# Side-chain changes in a minibinder against a *Caldifermentibacillus hisashii* SIS domain-containing protein

Target, the SIS domain-containing protein (possibly a single domain of it): MAAAKLINEAKYVLFFGVGDNADFCNLMVRNLRVVGKNTYFFLHRYENLRLIQEMGPKDVLFLISLSGKTPQVMEMVEEAKKREITTISLTHFTRNPLQKMAQINLYCYAPRKELNGYNVTDHTPVMIVLQASSQIYWKLY

Starting minibinder, 80 residues: HSEAEELLERIKEALREVRKNGGYASIEFNDVNIFIFQSGKGFYANLEEDSDDDDDEEVLEIIEEAFEEAVEEVVEEELQ

Predicted complex (target, then binder):
């Protein structure tokens, strides 16, 4: 997997997502720290931007947004692009603004669901894909 | 569409493989890498591609439809 190679080579790996995806970012930080990667997730915007200022082209920003349009995620990718930071996106199976800005595009099958205008999309596929990817990473590195 | 039918059969074979042996299976389709795996009773797919100028929405739609159909057929085989 090209994404796993980039993560292995990176000095810093910053994960970012909101809502349920923030919890999955914490899962990934922990899973990769087990094998010694410098992984981060920050809830507060300032901390993310401060780390981005220390990151460069061989570091990784891993962004999770099923729609690929989440405003906070789009801000992060735009800041990373200014510093040529390698960006990996994880979205649903769509062409979206986030994937057009990332260097590696990951997609998981998680079709959007709404109830009374409220987004109730099942995020279980995100968790499962990330956990399976962690297990593959552990076997490779 | 012959290409889509071939993809459907390849995905079905991959689903049967991971059901039998665990782990993951990979398929390359139009410069997209498709990783297929099982967790519990569910089947899941992760796609990976490098950034390029190809914004062909049809490729992702073909994969999505093939995956949905393949899962339905393989799950139905299990019930028999």
């Amino acid at each position: 997997m090209a994404a796993a190679k980039l993560i292995n080579e990176a000095k810093y790996v910053l994960f970012f997502g909101v809502g349920d995806n923030a919890d999955f970012c914490n899962l990934m930080v922990r899973n990769l720290r087990v094998v010694g990667k410098n992984t981060y997730f920050f809830l507060h915007r300032y901390e993310n931007l401060r780390l981005i200022q220390e990151m460069g082209p061989k570091d990784v920003l891993f962004l999770i947004s099923l729609s690929g349009k989440t405003p906070q995620v789009m801000e992060m990718v735009e800041e990373a692009k200014k510093r040529e930071i390698t960006t990996i996106s994880l979205t649903h199976f769509t062409r979206n603004p986030l994937q057009k800005m990332a260097q590696i595009n990951l997609y998981c099958y998680a079709p959007r669901k709404e109830l009374n205008g409220y987004n109730v999309t099942d995020h279980t596929p995100v968790m499962i894909v990330l956990q399976a990817s962690s297990q593959i990473y552990w076997k490779l590195y | 569409h012959s290409e889509a039918e071939e993809l459907l059969e390849r995905i079905k074979e991959a689903l049967r493989e991971v059901r039998k042996n665990g782990g993951y299976a990979s398929i390359e389709f139009n410069d997209v890498n498709i990783f297929i795996f099982q967790s519990g009773k569910g089947f899941y797919a992760n796609l990976e591609e490098d950034s390029d100028d190809d914004d062909d929405e049809e490729v992702l739609e073909i994969i999505e439809e093939a995956f949905e159909e393949a899962v339905e057929e393989v799950v139905e085989e299990e019930l028999q």

The site centred on a target strand running from Ile104 to Cys108, with which the binder's third strand paired through backbone hydrogen bonds. On one side of this pairing, the binder's sheet met target Met1, Ala2 and Ala3 and a largely nonpolar helical surface formed by Pro125, Ile128, Val129, Ala132 and Ile136. On the other, the binder's third strand and second helix met target Phe93, Arg95, Tyr107 and Tyr109.

All structures and outcomes were obtained by computation, not by experiment. Each step was made on the best design so far, called the template, and compared with it.

## Step 1: isoleucine 63 to leucine

Ile63, in the binder's second helix, only grazed target Phe93. The predicted affinity conferred by leucine trailed that of the template by a wide margin, and the change was dropped. The variant could not be placed reliably on the target. So marginal a contact did not explain so large a loss.

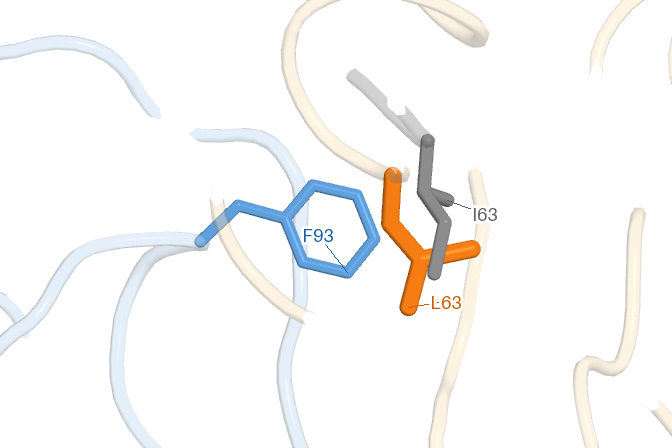
Binder isoleucine 63 to leucine beside target Phe93, with the old side chain in gray, the new one in orange and the target in blue. The close-ups each come from a single predicted structure, whose polar contacts are dashed; the text goes by what most predictions agree on, which may be fewer bonds.

## Step 2: leucine 47 to phenylalanine and glutamate 48 to phenylalanine

In the binder's third strand, Leu47 lay against target Phe93 and Tyr107 and paired with the Tyr107 backbone. Binder Glu48 contacted target Met1, Ala2, Ile104 and Leu106 and hydrogen-bonded to the backbone of Ala2 and Ala3. In terms of predicted binding, the phenylalanines made the binder far inferior to the template, which was retained. No dependable complex emerged. Either ring may have been too bulky for its place, but their effects were not separated.

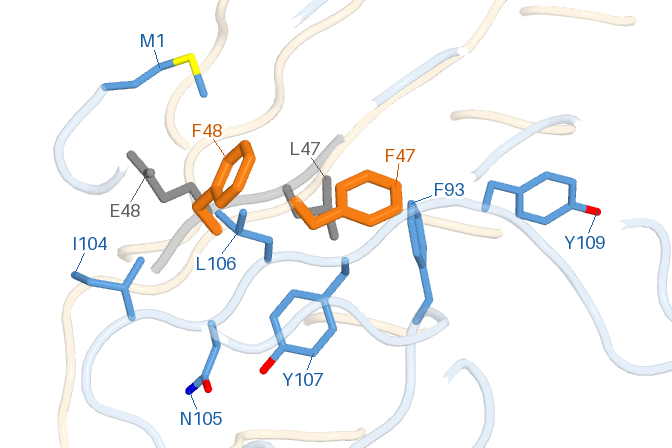
Binder leucine 47 and glutamate 48 to phenylalanine, overlaid on the template's pose, with target Met1, Phe93, Leu106 and Tyr107.

## Step 3: serine 39 to alanine and glutamate 48 to leucine

Ser39, in the binder's second strand, touched target Ile128, while Glu48 bonded to the backbone near the target's amino terminus. With alanine and leucine in their places, modelled affinity fell sharply, and neither was kept. The binding mode became uncertain. Leucine's side chain cannot accept hydrogen bonds, a plausible cause, although the alanine may have contributed.

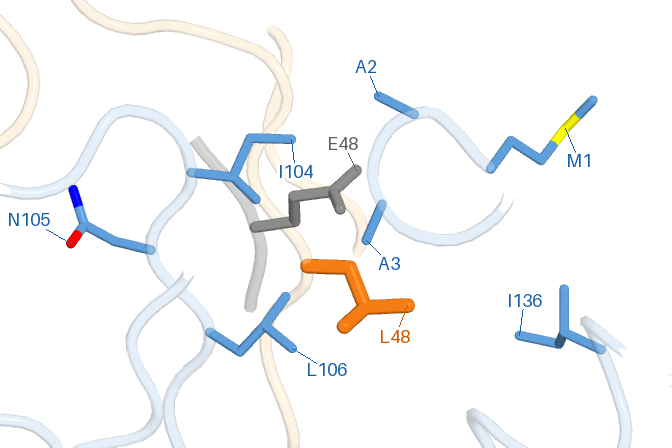
Binder glutamate 48 to leucine among target Met1, Ala2, Ala3, Ile104 and Leu106.

## Step 4: glutamate 49 to aspartate

Glu49, in the binder's third strand, formed a salt bridge with target Arg95, lay against and hydrogen-bonded to Tyr107, and paired with the backbone of Asn105. The computed affinity conferred by aspartate lagged far behind that of the template, which stayed in place. No trustworthy arrangement of the chains was found. Aspartate keeps the charge but is a methylene shorter, suggesting that reach mattered here.

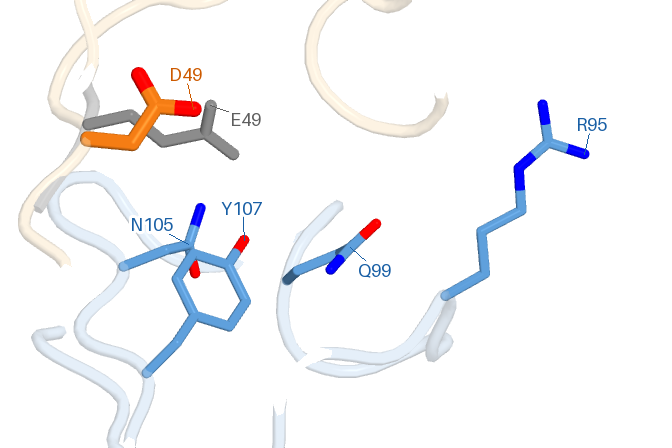
Binder glutamate 49 to aspartate with target Arg95, Gln99, Asn105 and Tyr107.

## Step 5: phenylalanine 37 to methionine and glutamate 49 to serine

Phe37, in the binder's second strand, covered target Ala132, and Glu49 engaged target Arg95 and Tyr107. Methionine and serine together were predicted to make the binder much inferior to the template, and both were discarded. The new contacts could not be established. Serine, short and neutral, could not have replaced the salt bridge, but the cost of removing the aromatic ring remained unknown.

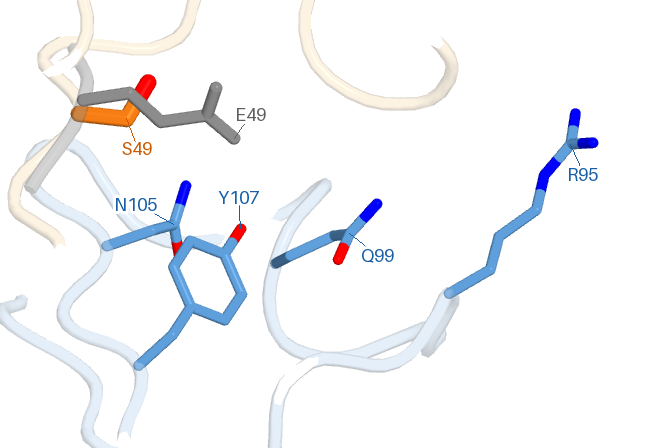
Binder glutamate 49 to serine near target Arg95, Asn105 and Tyr107.

## Step 6: leucine 47 to valine

Binder Leu47 rested on the rings of target Phe93 and Tyr107. When it became valine, predicted affinity held roughly steady, and the template kept leucine. Val47 preserved the ring contacts and the backbone hydrogen bond to Tyr107, while binder Asp50 settled against target Ile104. This aromatic patch apparently accepted a smaller aliphatic side chain, and valine is also well suited to strands.

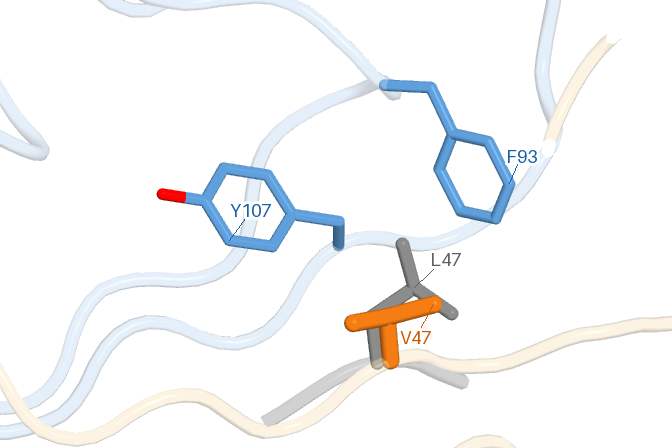
Binder leucine 47 to valine beside target Phe93 and Tyr107.

## Step 7: glutamate 48 to methionine

Binder Glu48 reached past target Ile104 and Leu106 to the backbone of Ala2 and Ala3. The affinity expected with methionine was far below that of the template, and glutamate was retained. The variant had no well-defined position on the target. Methionine is similarly long and flexible, so this single change implicated the carboxylate. Backbone amides at the start of a helix lack partners within it, and Glu48 probably capped those of the target.

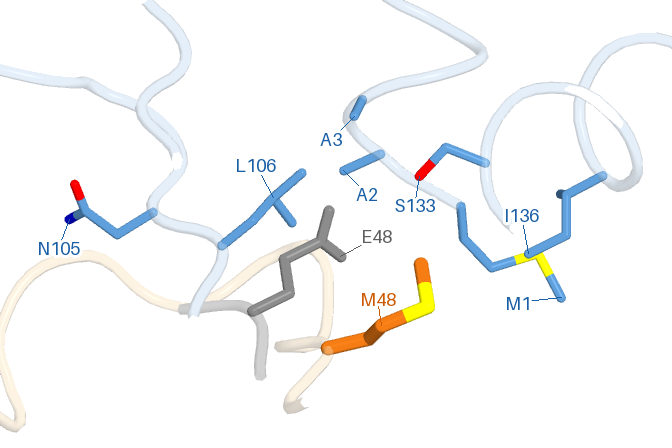
Binder glutamate 48 to methionine with target Met1, Ala2, Ala3, Leu106 and Ile136.

## Step 8: glutamate 49 to glutamine

The side chain of binder Glu49 linked target Arg95 and Tyr107. In terms of modelled binding, glutamine left the binder far inferior to the template and was not adopted. No reliable complex was obtained. Glutamine keeps the length and can form hydrogen bonds, but is neutral. Taken with the aspartate result, this suggested that the position needed both reach and negative charge.

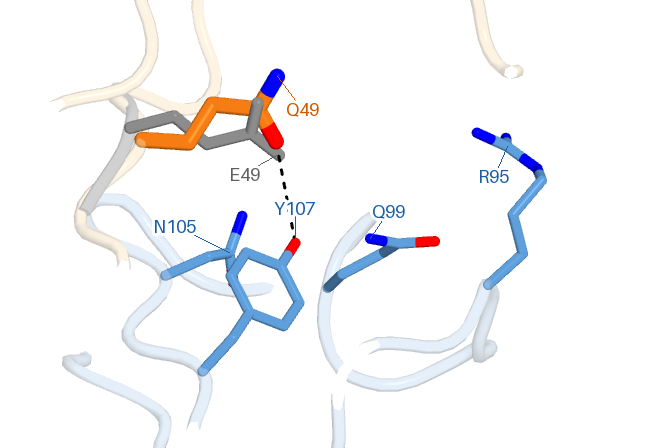
Binder glutamate 49 to glutamine with target Arg95, Gln99, Asn105 and Tyr107.

## Step 9: serine 39 to asparagine and leucine 60 to isoleucine

Binder Ser39 met target Ile128, and Leu60, in the binder's second helix, nestled among target Phe93, Thr94, Arg95 and Tyr107. With asparagine and isoleucine introduced, computed affinity dropped steeply, and the template stood. The binder's placement was unresolved. Isoleucine branches nearer the backbone and may have fitted poorly, or asparagine may have crowded target Ile128; the step could not distinguish these possibilities.

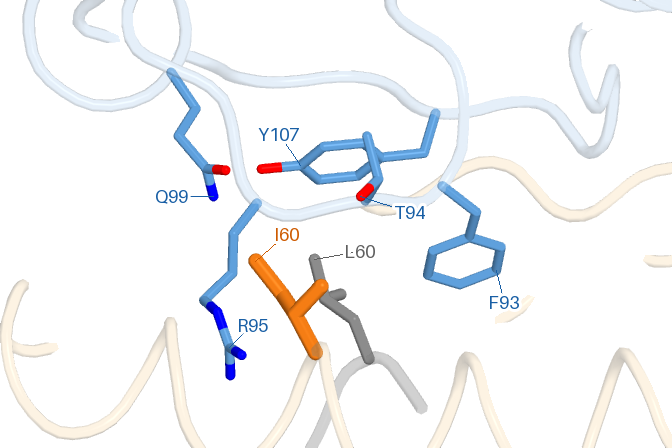
Binder leucine 60 to isoleucine among target Phe93, Thr94, Arg95 and Tyr107.

## Step 10: glutamate 49 to aspartate and glutamate 57 to methionine

Both binder glutamates met target Arg95, Glu49 through its salt bridge and Glu57 by packing from the second helix. The predicted affinity conferred by aspartate and methionine fell far short of the template's, and neither was carried forward.

Asp49 kept only the backbone pairing with target Asn105. Met57 lay against target Thr94 and Arg95, while binder Ser51 lost its hold on target Ala102 and Gln103. This supported the inference that aspartate was too short for Arg95 and Tyr107, a loss that the methionine did not make good.

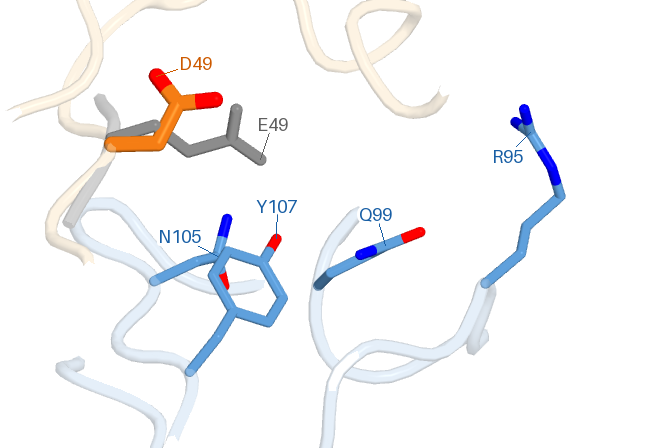
Binder glutamate 49 to aspartate beside target Arg95, Asn105 and Tyr107.

## Step 11: aspartate 50 to serine

Asp50, at the end of the binder's third strand, made only glancing contact with target Ala2, Gln103 and Ile104. In terms of predicted binding, serine made the binder superior, and this variant became the template.

Ser50 still only brushed target Gln103 and Ile104, and binder Ser51 lost its hydrogen bond to the backbone of target Ala102. The contacts therefore did not account for the gain. One possibility was that removing an unpaired charge eased repulsion within this very acidic stretch of the binder.

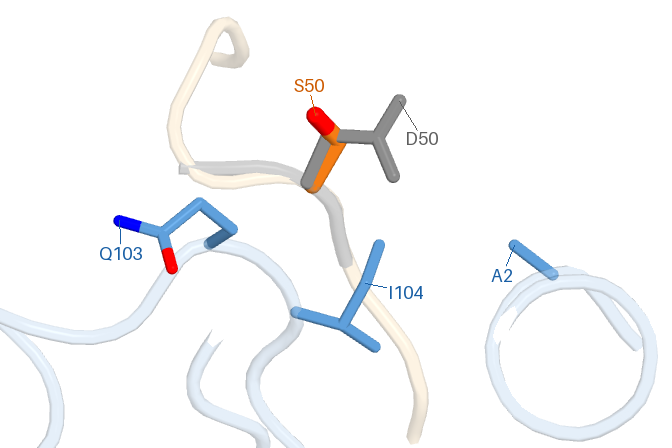
Binder aspartate 50 to serine with target Ala2, Gln103 and Ile104.

## Step 12: alanine 45 to aspartate and glutamate 49 to serine

Ala45, in the binder's third strand, shared a backbone hydrogen bond with target Tyr109, and Glu49 held target Arg95 and Tyr107. After the changes to aspartate and serine, expected affinity fell greatly, and both were set aside. No credible binding geometry remained. Loss of the salt bridge could have sufficed, as the earlier Glu49 variants suggested, so Asp45 could not be judged separately.

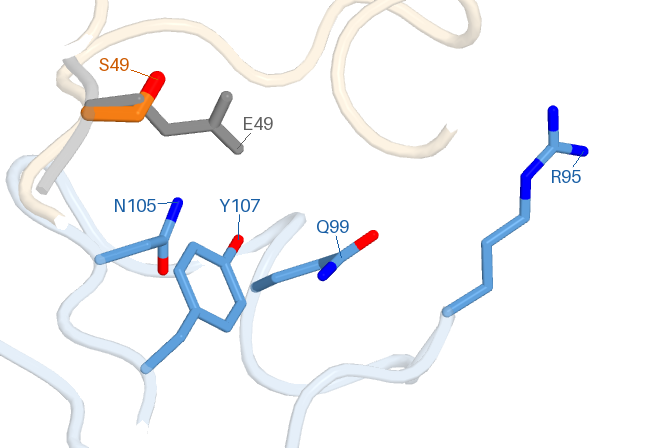
Binder glutamate 49 to serine with target Arg95, Gln99, Asn105 and Tyr107.

## Step 13: leucine 47 to glutamine and glutamate 68 to asparagine

Binder Leu47 contacted target Phe93 and Tyr107, while Glu68, in the binder's second helix, touched and hydrogen-bonded to target Tyr109. The modelled affinity conferred by the two amides was far lower than that of the template, which was kept. The variant's contacts were too uncertain to read. Glutamine may have been too polar for the aromatic patch, asparagine too short to reach Tyr109, or both.

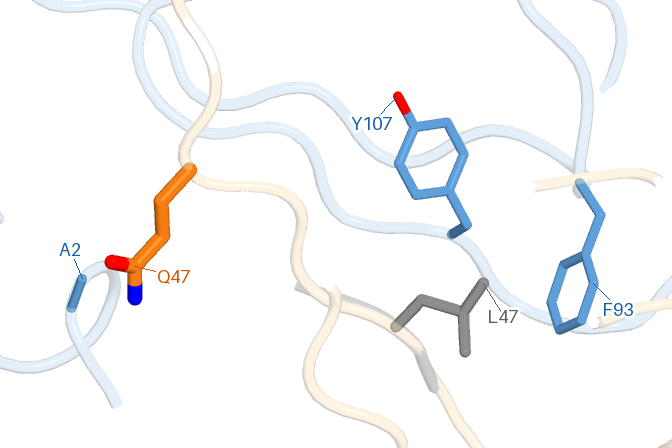
Binder leucine 47 to glutamine, overlaid on the template's pose, with target Ala2, Phe93 and Tyr107.

## Step 14: phenylalanine 35 to tyrosine and alanine 45 to proline

Phe35, in the binder's second strand, leaned on target Met1, and binder Ala45 paired with the backbone of target Tyr109. Tyrosine and proline were predicted to make the binder far superior to the template, and both joined Ser50 in a new template.

Tyr35 stayed on target Met1. Pro45, which has no amide hydrogen, gave up the backbone bond and instead packed against target Phe93 and Tyr109. Binder Phe37 gained contact with target Ile136, whereas binder Leu60 and Ile63 left target Phe93 and binder Glu64 lost a hydrogen bond to target His92. Proline rings pack well against aromatic faces and stiffen the backbone, which may have outweighed these losses. Neither change was tested alone, so the credit belonged to the pair.

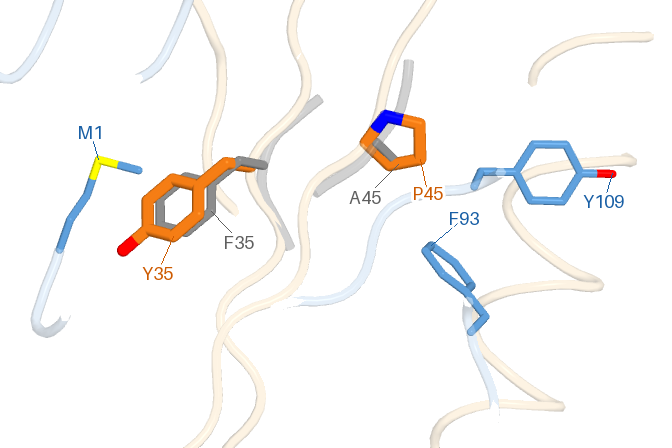
Binder phenylalanine 35 to tyrosine and alanine 45 to proline with target Met1, Phe93 and Tyr109.

## Step 15: aspartate 56 to isoleucine

Asp56, in the loop before the binder's second helix, hydrogen-bonded through its backbone to target Arg95. With isoleucine there, computed affinity fell, and aspartate was retained.

Ile56 lacked that bond and merely skimmed target Gln99. Binder Glu49 gained a hydrogen bond to target Asn105 but lost its salt bridge with Arg95, and binder Ser51 parted from target Gln103. The branched, nonpolar residue probably reshaped the loop and disturbed the polar network around Arg95.

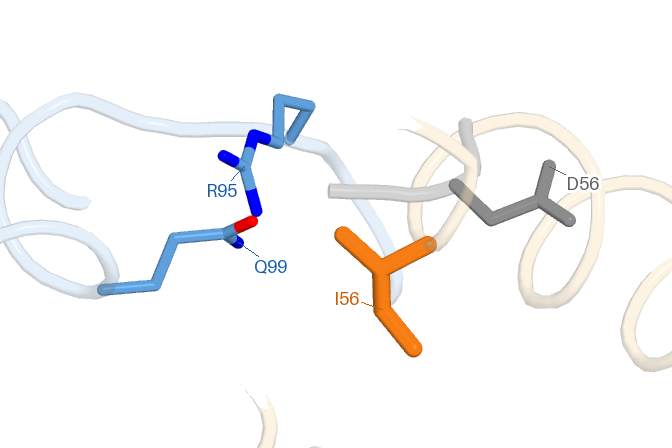
Binder aspartate 56 to isoleucine near target Arg95 and Gln99.

## Step 16: glutamate 48 to valine

Binder Glu48 still bonded to the backbone of target Ala2 and Ala3 and touched Met1, Ile104 and Leu106. The predicted affinity conferred by valine trailed far behind that of the template, and the change was rejected.

The binder shifted on the target, leaving Val48 in faint contact with target Asn105 and Leu106. Binder Tyr35 left target Met1, and binder Pro45 left target Phe93, which binder Ile63 now touched. Target Arg95 formed salt bridges with binder Glu57 and Glu61 instead of Glu49. These widespread effects suggested that Glu48 helped to position the whole binder.

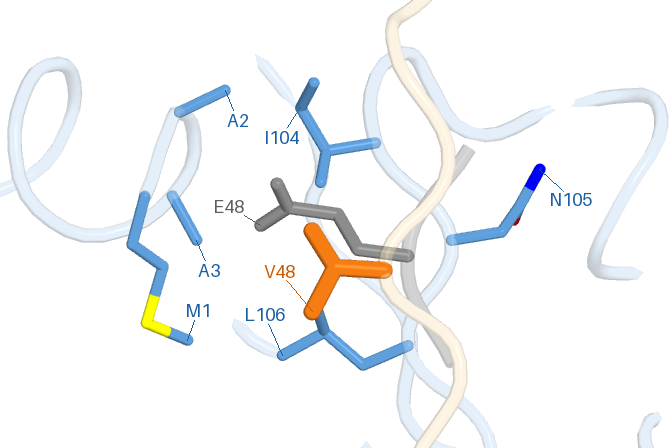
Binder glutamate 48 to valine with target Met1, Ala2, Ala3, Asn105 and Leu106.

## Step 17: glutamate 48 to valine and glutamate 64 to alanine

Binder Glu48 held the start of the target's first helix, and Glu64, in the binder's second helix, lay across target Phe93 and Tyr109. In terms of expected binding, valine and alanine made the binder far inferior to the template, which remained unchanged. No convincing complex was modelled. Valine alone had already been very costly, so the role of Ala64 stayed open.

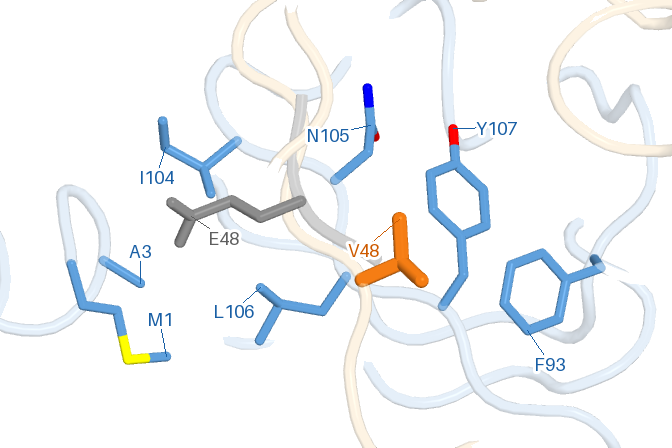
Binder glutamate 48 to valine with target Met1, Ala3, Phe93, Leu106 and Tyr107.

## The final design and the target's preferences

The best design overall: HSEAEELLERIKEALREVRKNGGYASIEFNDVNIYIFQSGKGFYPNLEESSDDDDDEEVLEIIEEAFEEAVEEVVEEELQ

It carried aspartate 50 to serine, phenylalanine 35 to tyrosine and alanine 45 to proline. Its predicted binding was far better than that of the starting design, and its interface was modelled with confidence.

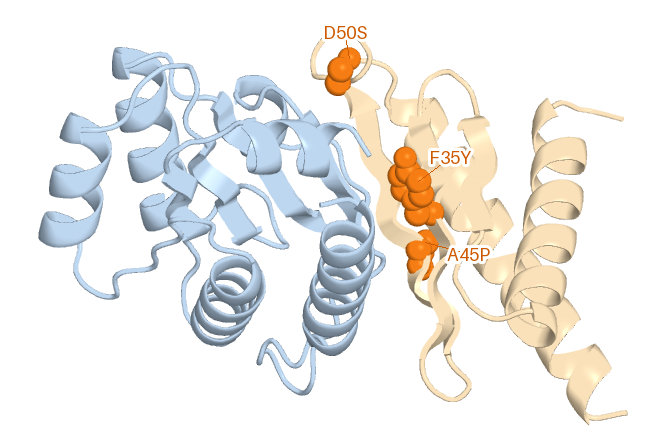
The final complex, with the target in pale blue, the binder in pale orange and the changed binder side chains Tyr35, Pro45 and Ser50 as orange spheres.

The predictions favored a binder strand paired with the backbone of target Asn105 and Tyr107 and bearing glutamates at positions 48 and 49. Glu48 appeared to cap the target's first helix, and Glu49 to supply the length and charge suited to target Arg95 and Tyr107. Against the target's aromatic patch, they favored leucine or valine at binder position 47 and proline at 45, the latter tested only alongside tyrosine at 35. Serine was preferred to aspartate at position 50. Binder Phe37 and Tyr44 covered the target's nonpolar helix, and binder Leu60, Glu64, Phe67 and Glu68 lined the opposite side, though none of these was varied alone.

The predictions argued most strongly against replacing Glu48 with a nonpolar residue and against shortening or neutralizing Glu49. They also disfavored isoleucine at binder position 56 and leucine at 63. Phenylalanine or glutamine at 47 and isoleucine at 60 were suspect, but fared poorly only in combination with other changes.